# A minibinder against a Planococcaceae STAS/SEC14 domain-containing protein

The binder covers a largely helical surface of its target, a STAS/SEC14 domain-containing protein from Planococcaceae. Two helical stretches and the neighbouring loops present a mixture of hydrophobic, polar and charged side chains. The 64-residue minibinder meets them with its second and third helices.

Target sequence: MLSFIPSQDSTTIAFELNGTATKEDLLKLEQAIGEQFSDDQQFNAFAVMQKIEVPTIKALIEESKIDMKYGNQYNKLAVIGEKKLLETITKLSNVMPGVKARYFEIDEAEQAWNWIKNKQFE

Starting binder sequence: DPYDFGIDPAAVAAAGGGAQMALFRFKLWIAYYRQKNGGKFDDKLERHSREFAKFFKEAVRKAQ

Folding the sequences together gives this model.
Amino acid sequence: MLSFIPSQDSTTIAFELNGTATKEDLLKLEQAIGEQFSDDQQFNAFAVMQKIEVPTIKALIEESKIDMKYGNQYNKLAVIGEKKLLETITKLSNVMPGVKARYFEIDEAEQAWNWIKNKQFE
Amino acid sequence: DPYDFGIDPAAVAAAGGGAQMALFRFKLWIAYYRQKNGGKFDDKLERHSREFAKFFKEAVRKAQ
């Protein structure tokens, strides 16, 4: 289930994923991105991921549509989680040009916000 | 290999970074599922992989 959380930065979309993401969850995320950011605006994501399971295939397809539409607009992707495999997935996202992705533990949410807001610590 | 559903790497690269991210992320989720499923590639995972591959090949074609 996807829930939006208060963002500390106007260029950052903040949300929590708990368990299995559905197509409806990703449609809500896509709508929020499109409403908040213009087509040529870079933006960050602050994603809390708890009890993460493999998304439904419809959700994976919708996630892929988001990546194909907005992938060139991604800047910093902060992933806050509790699983080592999630850290590996996050670090591998750095292969994409122009994307900075960092993994944070559940108790490091403030450090994640500091990283997103502070351009000098890249 | 159950991860190879006829997806052309050159076409993905030509479609851009978003397409590369999408394919890469899907492969990581499949690997994670297999790891939790004792390394097995069951019928449900195979069907989901085929559904994704069908969608993704068409999406990459349209992006060109």
């Amino acid at each position: 289930m996807l829930s939006f959380i208060p963002s500390q930065d106007s260029t950052t979309i903040a949300f929590e994923l708990n368990g299995t993401a559905t197509k409806e969850d990703l449609l809500k995320l896509e709508q929020a991105i499109g409403e908040q950011f213009s087509d040529d605006q870079q933006f960050n994501a602050f994603a809390v991921m708890q009890k993460i399971e493999v998304p439904t295939i419809k959700a994976l397809i919708e996630e892929s549509k988001i990546d194909m539409k907005y992938g060139n607009q991604y800047n910093k992707l902060a992933v806050i989680g509790e699983k080592k495999l999630l850290e590996t997935i996050t670090k591998l996202s750095n292969v994409m040009p122009g994307v900075k992705a960092r993994y944070f533990e559940i108790d490091e949410a403030e450090q994640a916000w500091n990283w997103i807001k502070n351009k000098q610590f890249e | 290999d159950p991860y190879d559903f006829g997806i052309d790497p050159a076409a993905v690269a030509a479609a851009g970074g978003g397409a590369q991210m999408a394919l890469f992320r899907f492969k990581l989720w499949i690997a994670y599922y297999r790891q939790k499923n004792g390394g097995k590639f069951d019928d449900k995972l195979e069907r989901h992989s085929r559904e994704f591959a069908k969608f993704f090949k068409e999406a990459v074609r349209k992006a060109q």

All structures and binding effects here are computed, with no measurement behind them. Every mutation is in the binder, and each design is built from and compared with the best design so far.

## The target helix from Ile57 to Met68 and its surroundings

The first design has aspartate in place of Glu51 and methionine in place of Phe52, and its predicted binding is worse. Phe52 rests against target Ile57 and Ser64, whereas methionine lies against Ile61. Glu51 only grazes the target, and the shorter aspartate makes no lasting contact. Losing the ring may be the larger cost, but the two mutations are not separated.

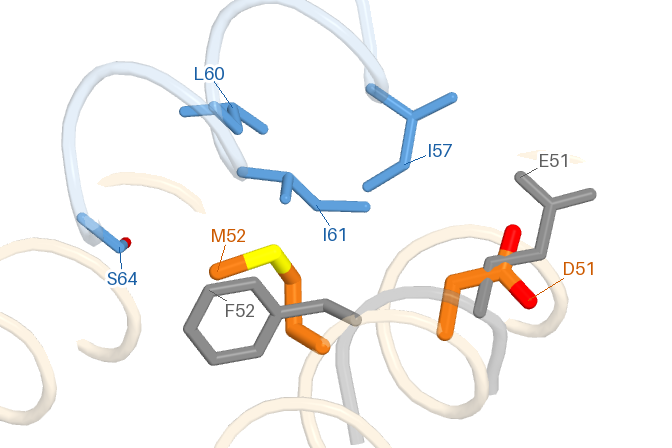
Methionine in place of Phe52 and aspartate in place of Glu51, with old side chains gray, new ones orange, and target Ile57, Leu60, Ile61 and Ser64 blue. Throughout, dashed lines are the polar contacts of just the one model drawn; only those that persist from model to model count as bonds in the text.

Carrying leucine in place of Arg25 and lysine in place of Phe55, the binder is predicted to bind far worse than the starting design. Arg25 forms salt bridges with target Glu63 and Asp67, while Phe55 covers target Ile61, Ser64 and Lys65. The variant has no reliable bound structure, so blaming the lost charge pairing or aromatic packing is an inference.

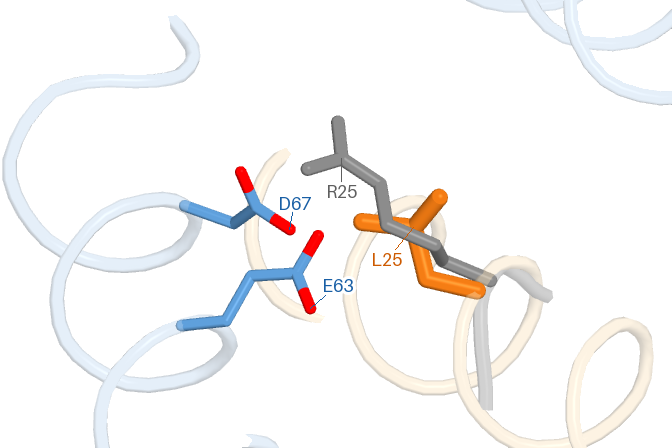
Leucine in place of Arg25, laid onto the earlier design's pose beside target Glu63 and Asp67.

Once isoleucine in place of Ala19 and histidine in place of Glu51 are in the sequence, affinity is expected to be lower. Isoleucine keeps alanine's contact with target Met68, and histidine settles against target Ile57 and Ile61, which glutamate only skims. These fuller contacts do not explain the decline.

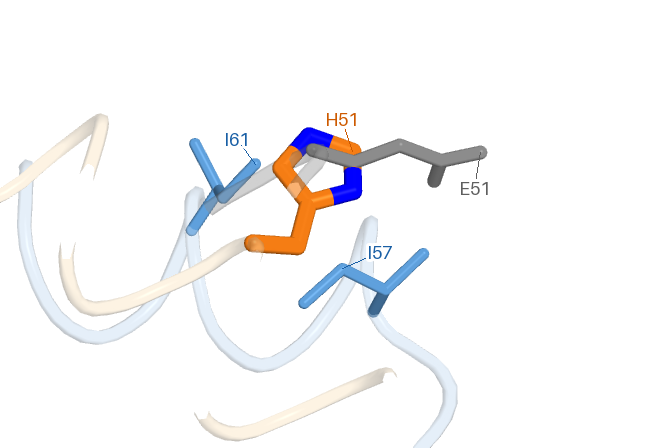
Histidine in place of Glu51, with target Ile57 and Ile61.

Methionine in place of Phe24, together with leucine in place of Phe55, makes modelled binding weaker. Position 24 still meets target Leu92. Leucine holds target Ile61 but gives up Ser64 and Lys65, which suggests that it covers too little of the helix, although either mutation could be responsible.

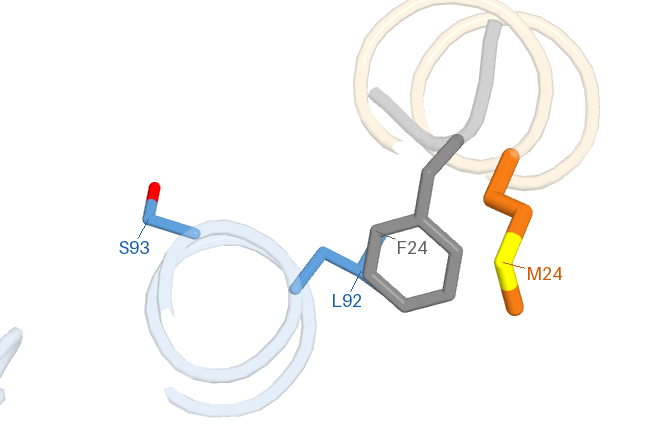
Methionine in place of Phe24, with target Leu92 and Ser93.

Given isoleucine in place of Phe52 alone, the model would expect greatly diminished binding. Isoleucine retains target Ile57 and exchanges Ser64 for Leu60. Hydrophobicity therefore seems insufficient here: a broad, flat ring probably fits this face of the helix better than a short, branched side chain.

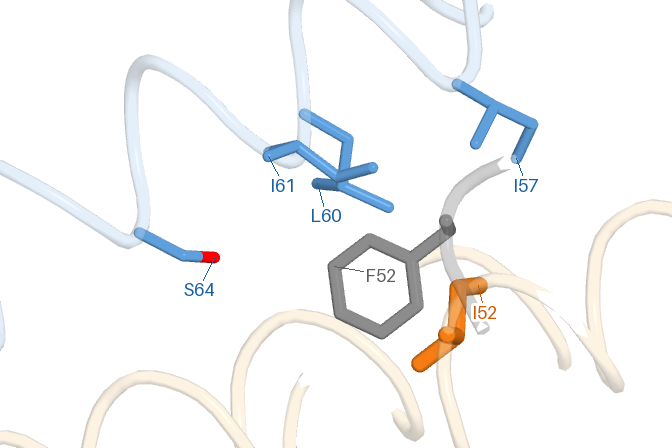
Isoleucine in place of Phe52, with target Ile57, Leu60, Ile61 and Ser64.

For tyrosine in place of Arg25 and valine in place of His48, the computed verdict is weaker binding. Valine touches target Ile57, as histidine does. Tyrosine lies against target Glu63, but the salt bridges to Glu63 and Asp67 are gone. Leaving those acids without their positive partner is a plausible cause.

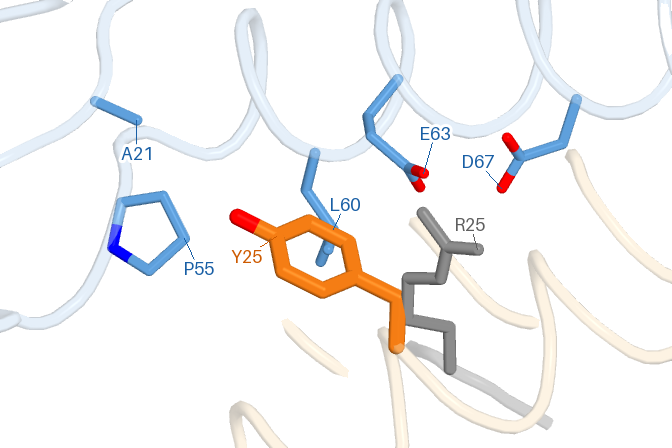
Tyrosine in place of Arg25, with target residues including Leu60, Glu63 and Asp67.

With methionine in place of Gly18 and tryptophan in place of Glu51, the binder is predicted to bind far worse. Gly18 brushes target Asp67, Met68 and Gly71, and Glu51 is similarly peripheral at target Ile57 and Ile61. The added bulk may crowd the interface, but the variant cannot be placed reliably enough to tell.

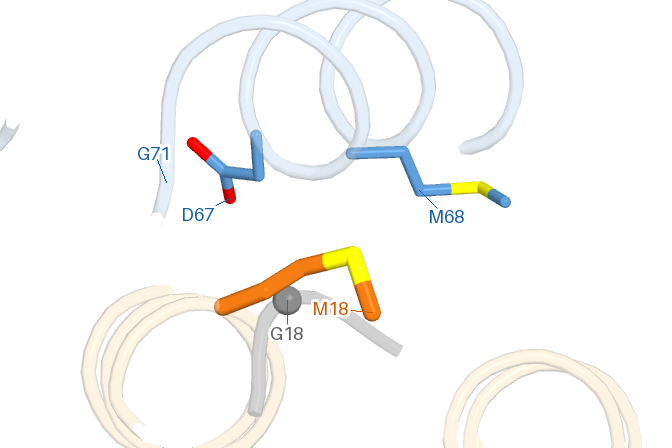
Methionine in place of Gly18, with target Asp67, Met68 and Gly71.

Once the binder has serine in place of Ala19 and alanine in place of Phe55, expected affinity is much lower. Again, no dependable bound arrangement emerges. Alanine is presumably too small to cover target Ile61, Ser64 and Lys65, and serine makes the residue facing target Met68 more polar. Either could contribute.

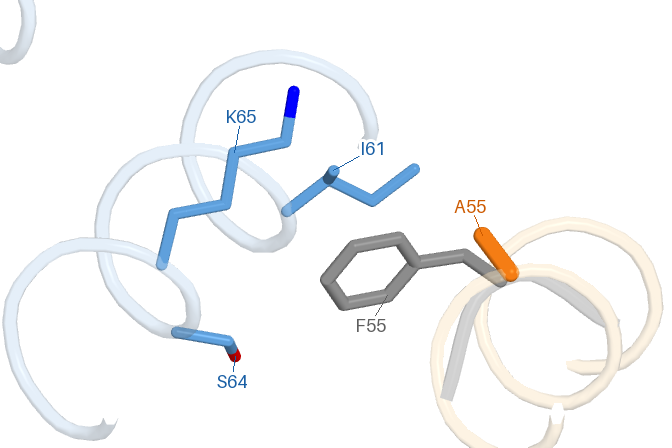
Alanine in place of Phe55, laid onto the earlier design's pose beside target Ile61, Ser64 and Lys65.

Isoleucine in place of Phe55, on its own, makes predicted binding weaker. Like leucine, it keeps target Ile61 and loses Ser64 and Lys65. Elsewhere, binder Tyr32 gains a hydrogen bond to the backbone of target Ile52, while binder Leu28 loses target Leu92. This isolated mutation supports the idea that position 55 benefits from the reach of a ring. The starting design remains the best so far.

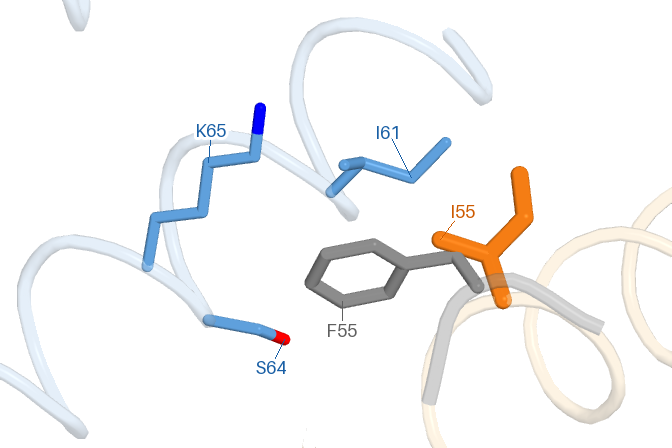
Isoleucine in place of Phe55, with target Ile61, Ser64 and Lys65.

## Around target Lys91 and Ile57

Given glutamate in place of Ala31 and aspartate in place of His48, the model would expect improved binding. Ala31 has no consistent partner, whereas glutamate forms a salt bridge with target Lys91. Aspartate stays against target Ile57. In addition, binder Glu51 pairs with target Lys58, and binder Lys27 meets target Leu92. A better charge match with the target's lysines is a likely explanation, though neither mutation can take sole credit. Both are carried forward.

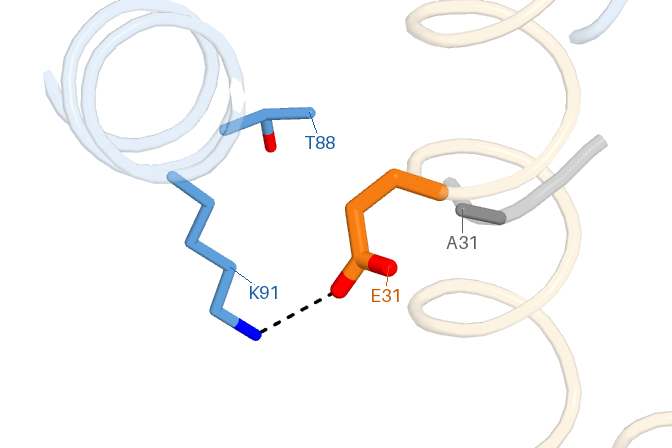
Glutamate in place of Ala31, with target Thr88 and Lys91.

The computed verdict on arginine in place of Glu31, combined with isoleucine in place of Phe52, is much weaker binding. Arginine loses the bridge to target Lys91, whose charge it shares, and finds no stable alternative. In the best design so far, Phe52 spans target Ile57, Leu60, Ile61 and Ser64, but isoleucine keeps only Ile57. Since this isoleucine is already very costly alone, arginine's share is uncertain.

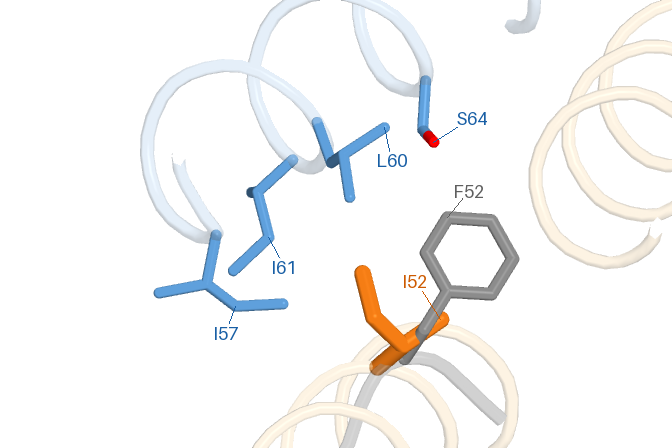
Isoleucine in place of Phe52, beside target Ile57, Leu60, Ile61 and Ser64.

## The loops near target Tyr74 and Pro97

Carrying lysine in place of Gly17, the binder is predicted to bind better than the best design so far. Glycine offers a backbone hydrogen bond to target Asn72. Lysine lies along that asparagine and hydrogen-bonds to the backbone of target Tyr74. Its long, flexible chain probably helps by bringing a donor within reach of the loop. This mutation is kept.

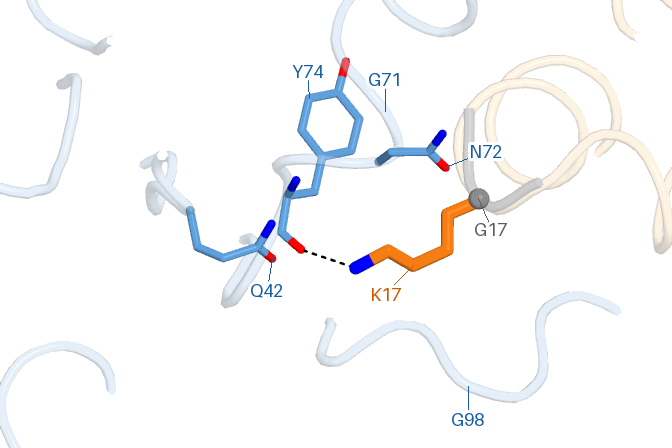
Lysine in place of Gly17, with target Gln42, Gly71, Asn72, Tyr74 and Gly98.

Once tryptophan in place of Lys17 and aspartate in place of Phe56 are introduced, modelled affinity is lower. Tryptophan spreads over target Tyr74, Leu77, Pro97 and Lys100 but lacks lysine's hydrogen bond. Phe56 has only a glancing contact with target Met68, and aspartate has none that persists. The cost may come from the missing hydrogen bond, or from disturbing the binder's own packing with a charge at position 56.

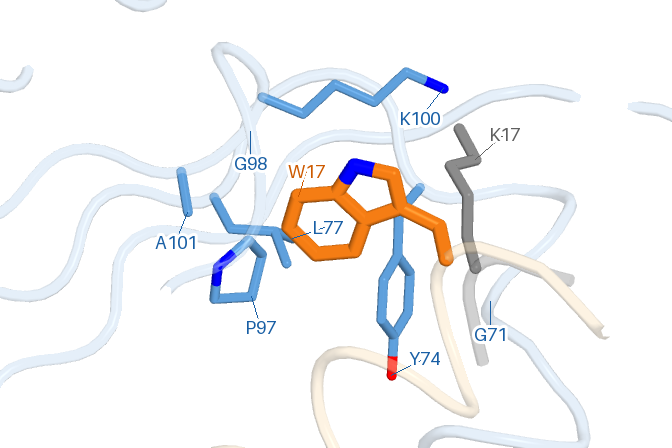
Tryptophan in place of Lys17, with target residues including Tyr74, Leu77, Pro97 and Lys100.

## Target Val54 and the helix bearing Ile89

Phenylalanine in place of Lys36 makes predicted binding essentially no different. Both side chains lean on target Val54, so lysine's hydrocarbon stem may already supply what this contact can use. Lysine stays.

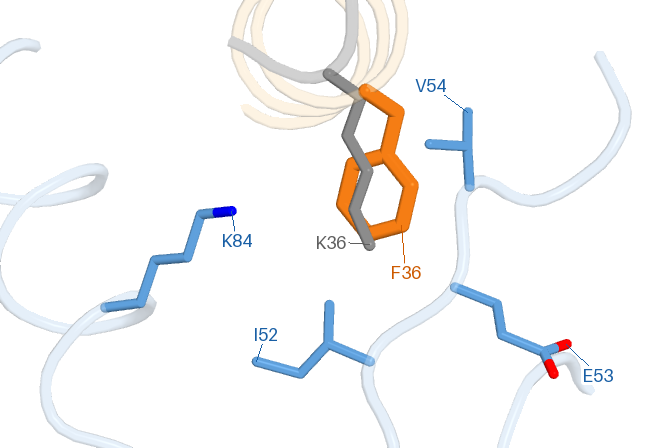
Phenylalanine in place of Lys36, with target Ile52, Glu53, Val54 and Lys84.

Given alanine in place of Leu28 and threonine in place of Asp48, the model would expect sharply diminished binding. Leu28 sits among target Thr88, Ile89 and Leu92, whereas alanine scarcely reaches Ile89. Threonine preserves the contact with target Ile57. Binder Lys17 and Trp29 also lose their hydrogen bonds to the target backbone. A gap left by leucine could unsettle the wider interface, although the lost charge at position 48 may matter too.

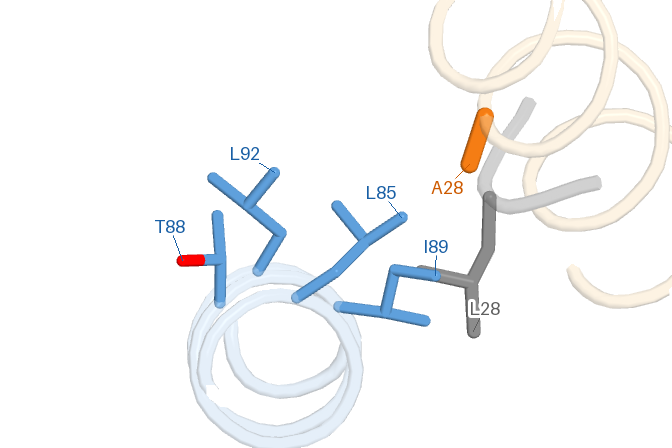
Alanine in place of Leu28, with target Leu85, Thr88, Ile89 and Leu92.

## The helix face from target Ile61 to Asp67

For lysine in place of Arg25 and tryptophan in place of Phe55, the computed verdict is improved binding. Lysine maintains the salt bridges to target Glu63 and Asp67, and tryptophan covers target Ile61, Ser64 and Lys65 as phenylalanine does. Unlike the earlier replacements at these positions, both conserve the original chemistry. The larger ring may cover the helix more fully, but the similar contacts do not reveal which mutation helps. Both are kept.

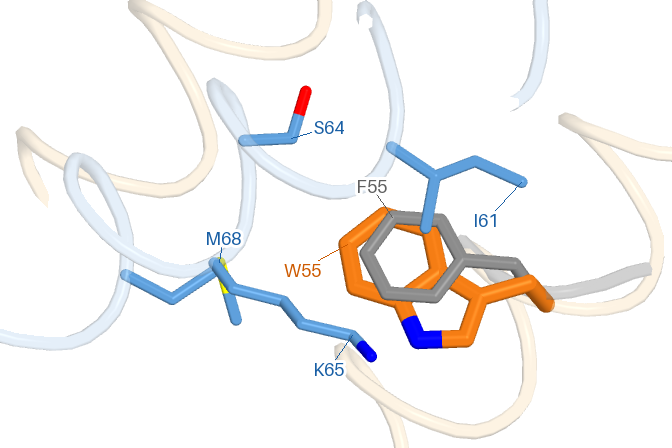
Tryptophan in place of Phe55, with target Ile61, Ser64, Lys65 and Met68.

## The interface as a whole

This last design is the best of the series, with predicted binding far stronger than that of the start. It differs from the starting binder by Lys17, Lys25, Glu31, Asp48 and Trp55.

Final binder sequence: DPYDFGIDPAAVAAAGKGAQMALFKFKLWIEYYRQKNGGKFDDKLERDSREFAKWFKEAVRKAQ

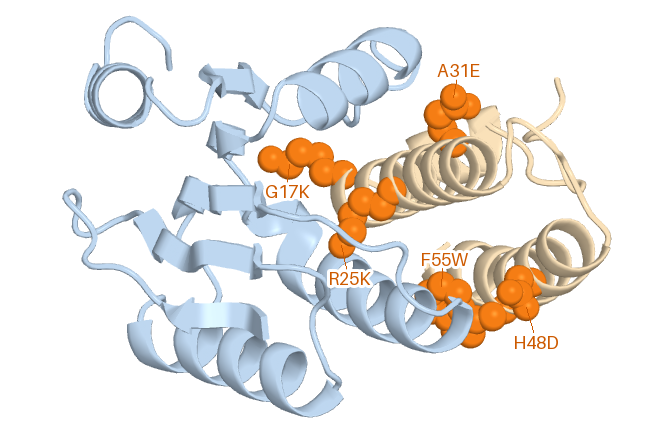
The final complex, with the target pale blue, the binder pale orange, and side chains that differ from the start as orange spheres.

On the binder's third helix, the predictions favor aromatic rings facing the target from Ile57 to Lys65: phenylalanine at position 52, and tryptophan or phenylalanine at 55. On the second helix, they favor retaining Leu28 and Phe24 against target Ile89 and Leu92, although that evidence comes from paired mutations. Binder Trp29, Tyr32 and Tyr33 gather around target Val54, but no design tests them.

Around this hydrophobic centre, the favored designs have a positive side chain at position 25 for target Glu63 and Asp67, and lysine at 17 for the backbone of target Tyr74. They also have glutamate at 31 for target Lys91, accompanied by aspartate at 48.

The predictions argue most directly against aliphatic replacements at positions 52 and 55. With less certainty, they disfavor a neutral residue at 25, a small one at 28, and added bulk at 18 and 51 together. Touching more of the target is not enough by itself, so the safer guide is to match each side chain's shape and charge to the patch it faces.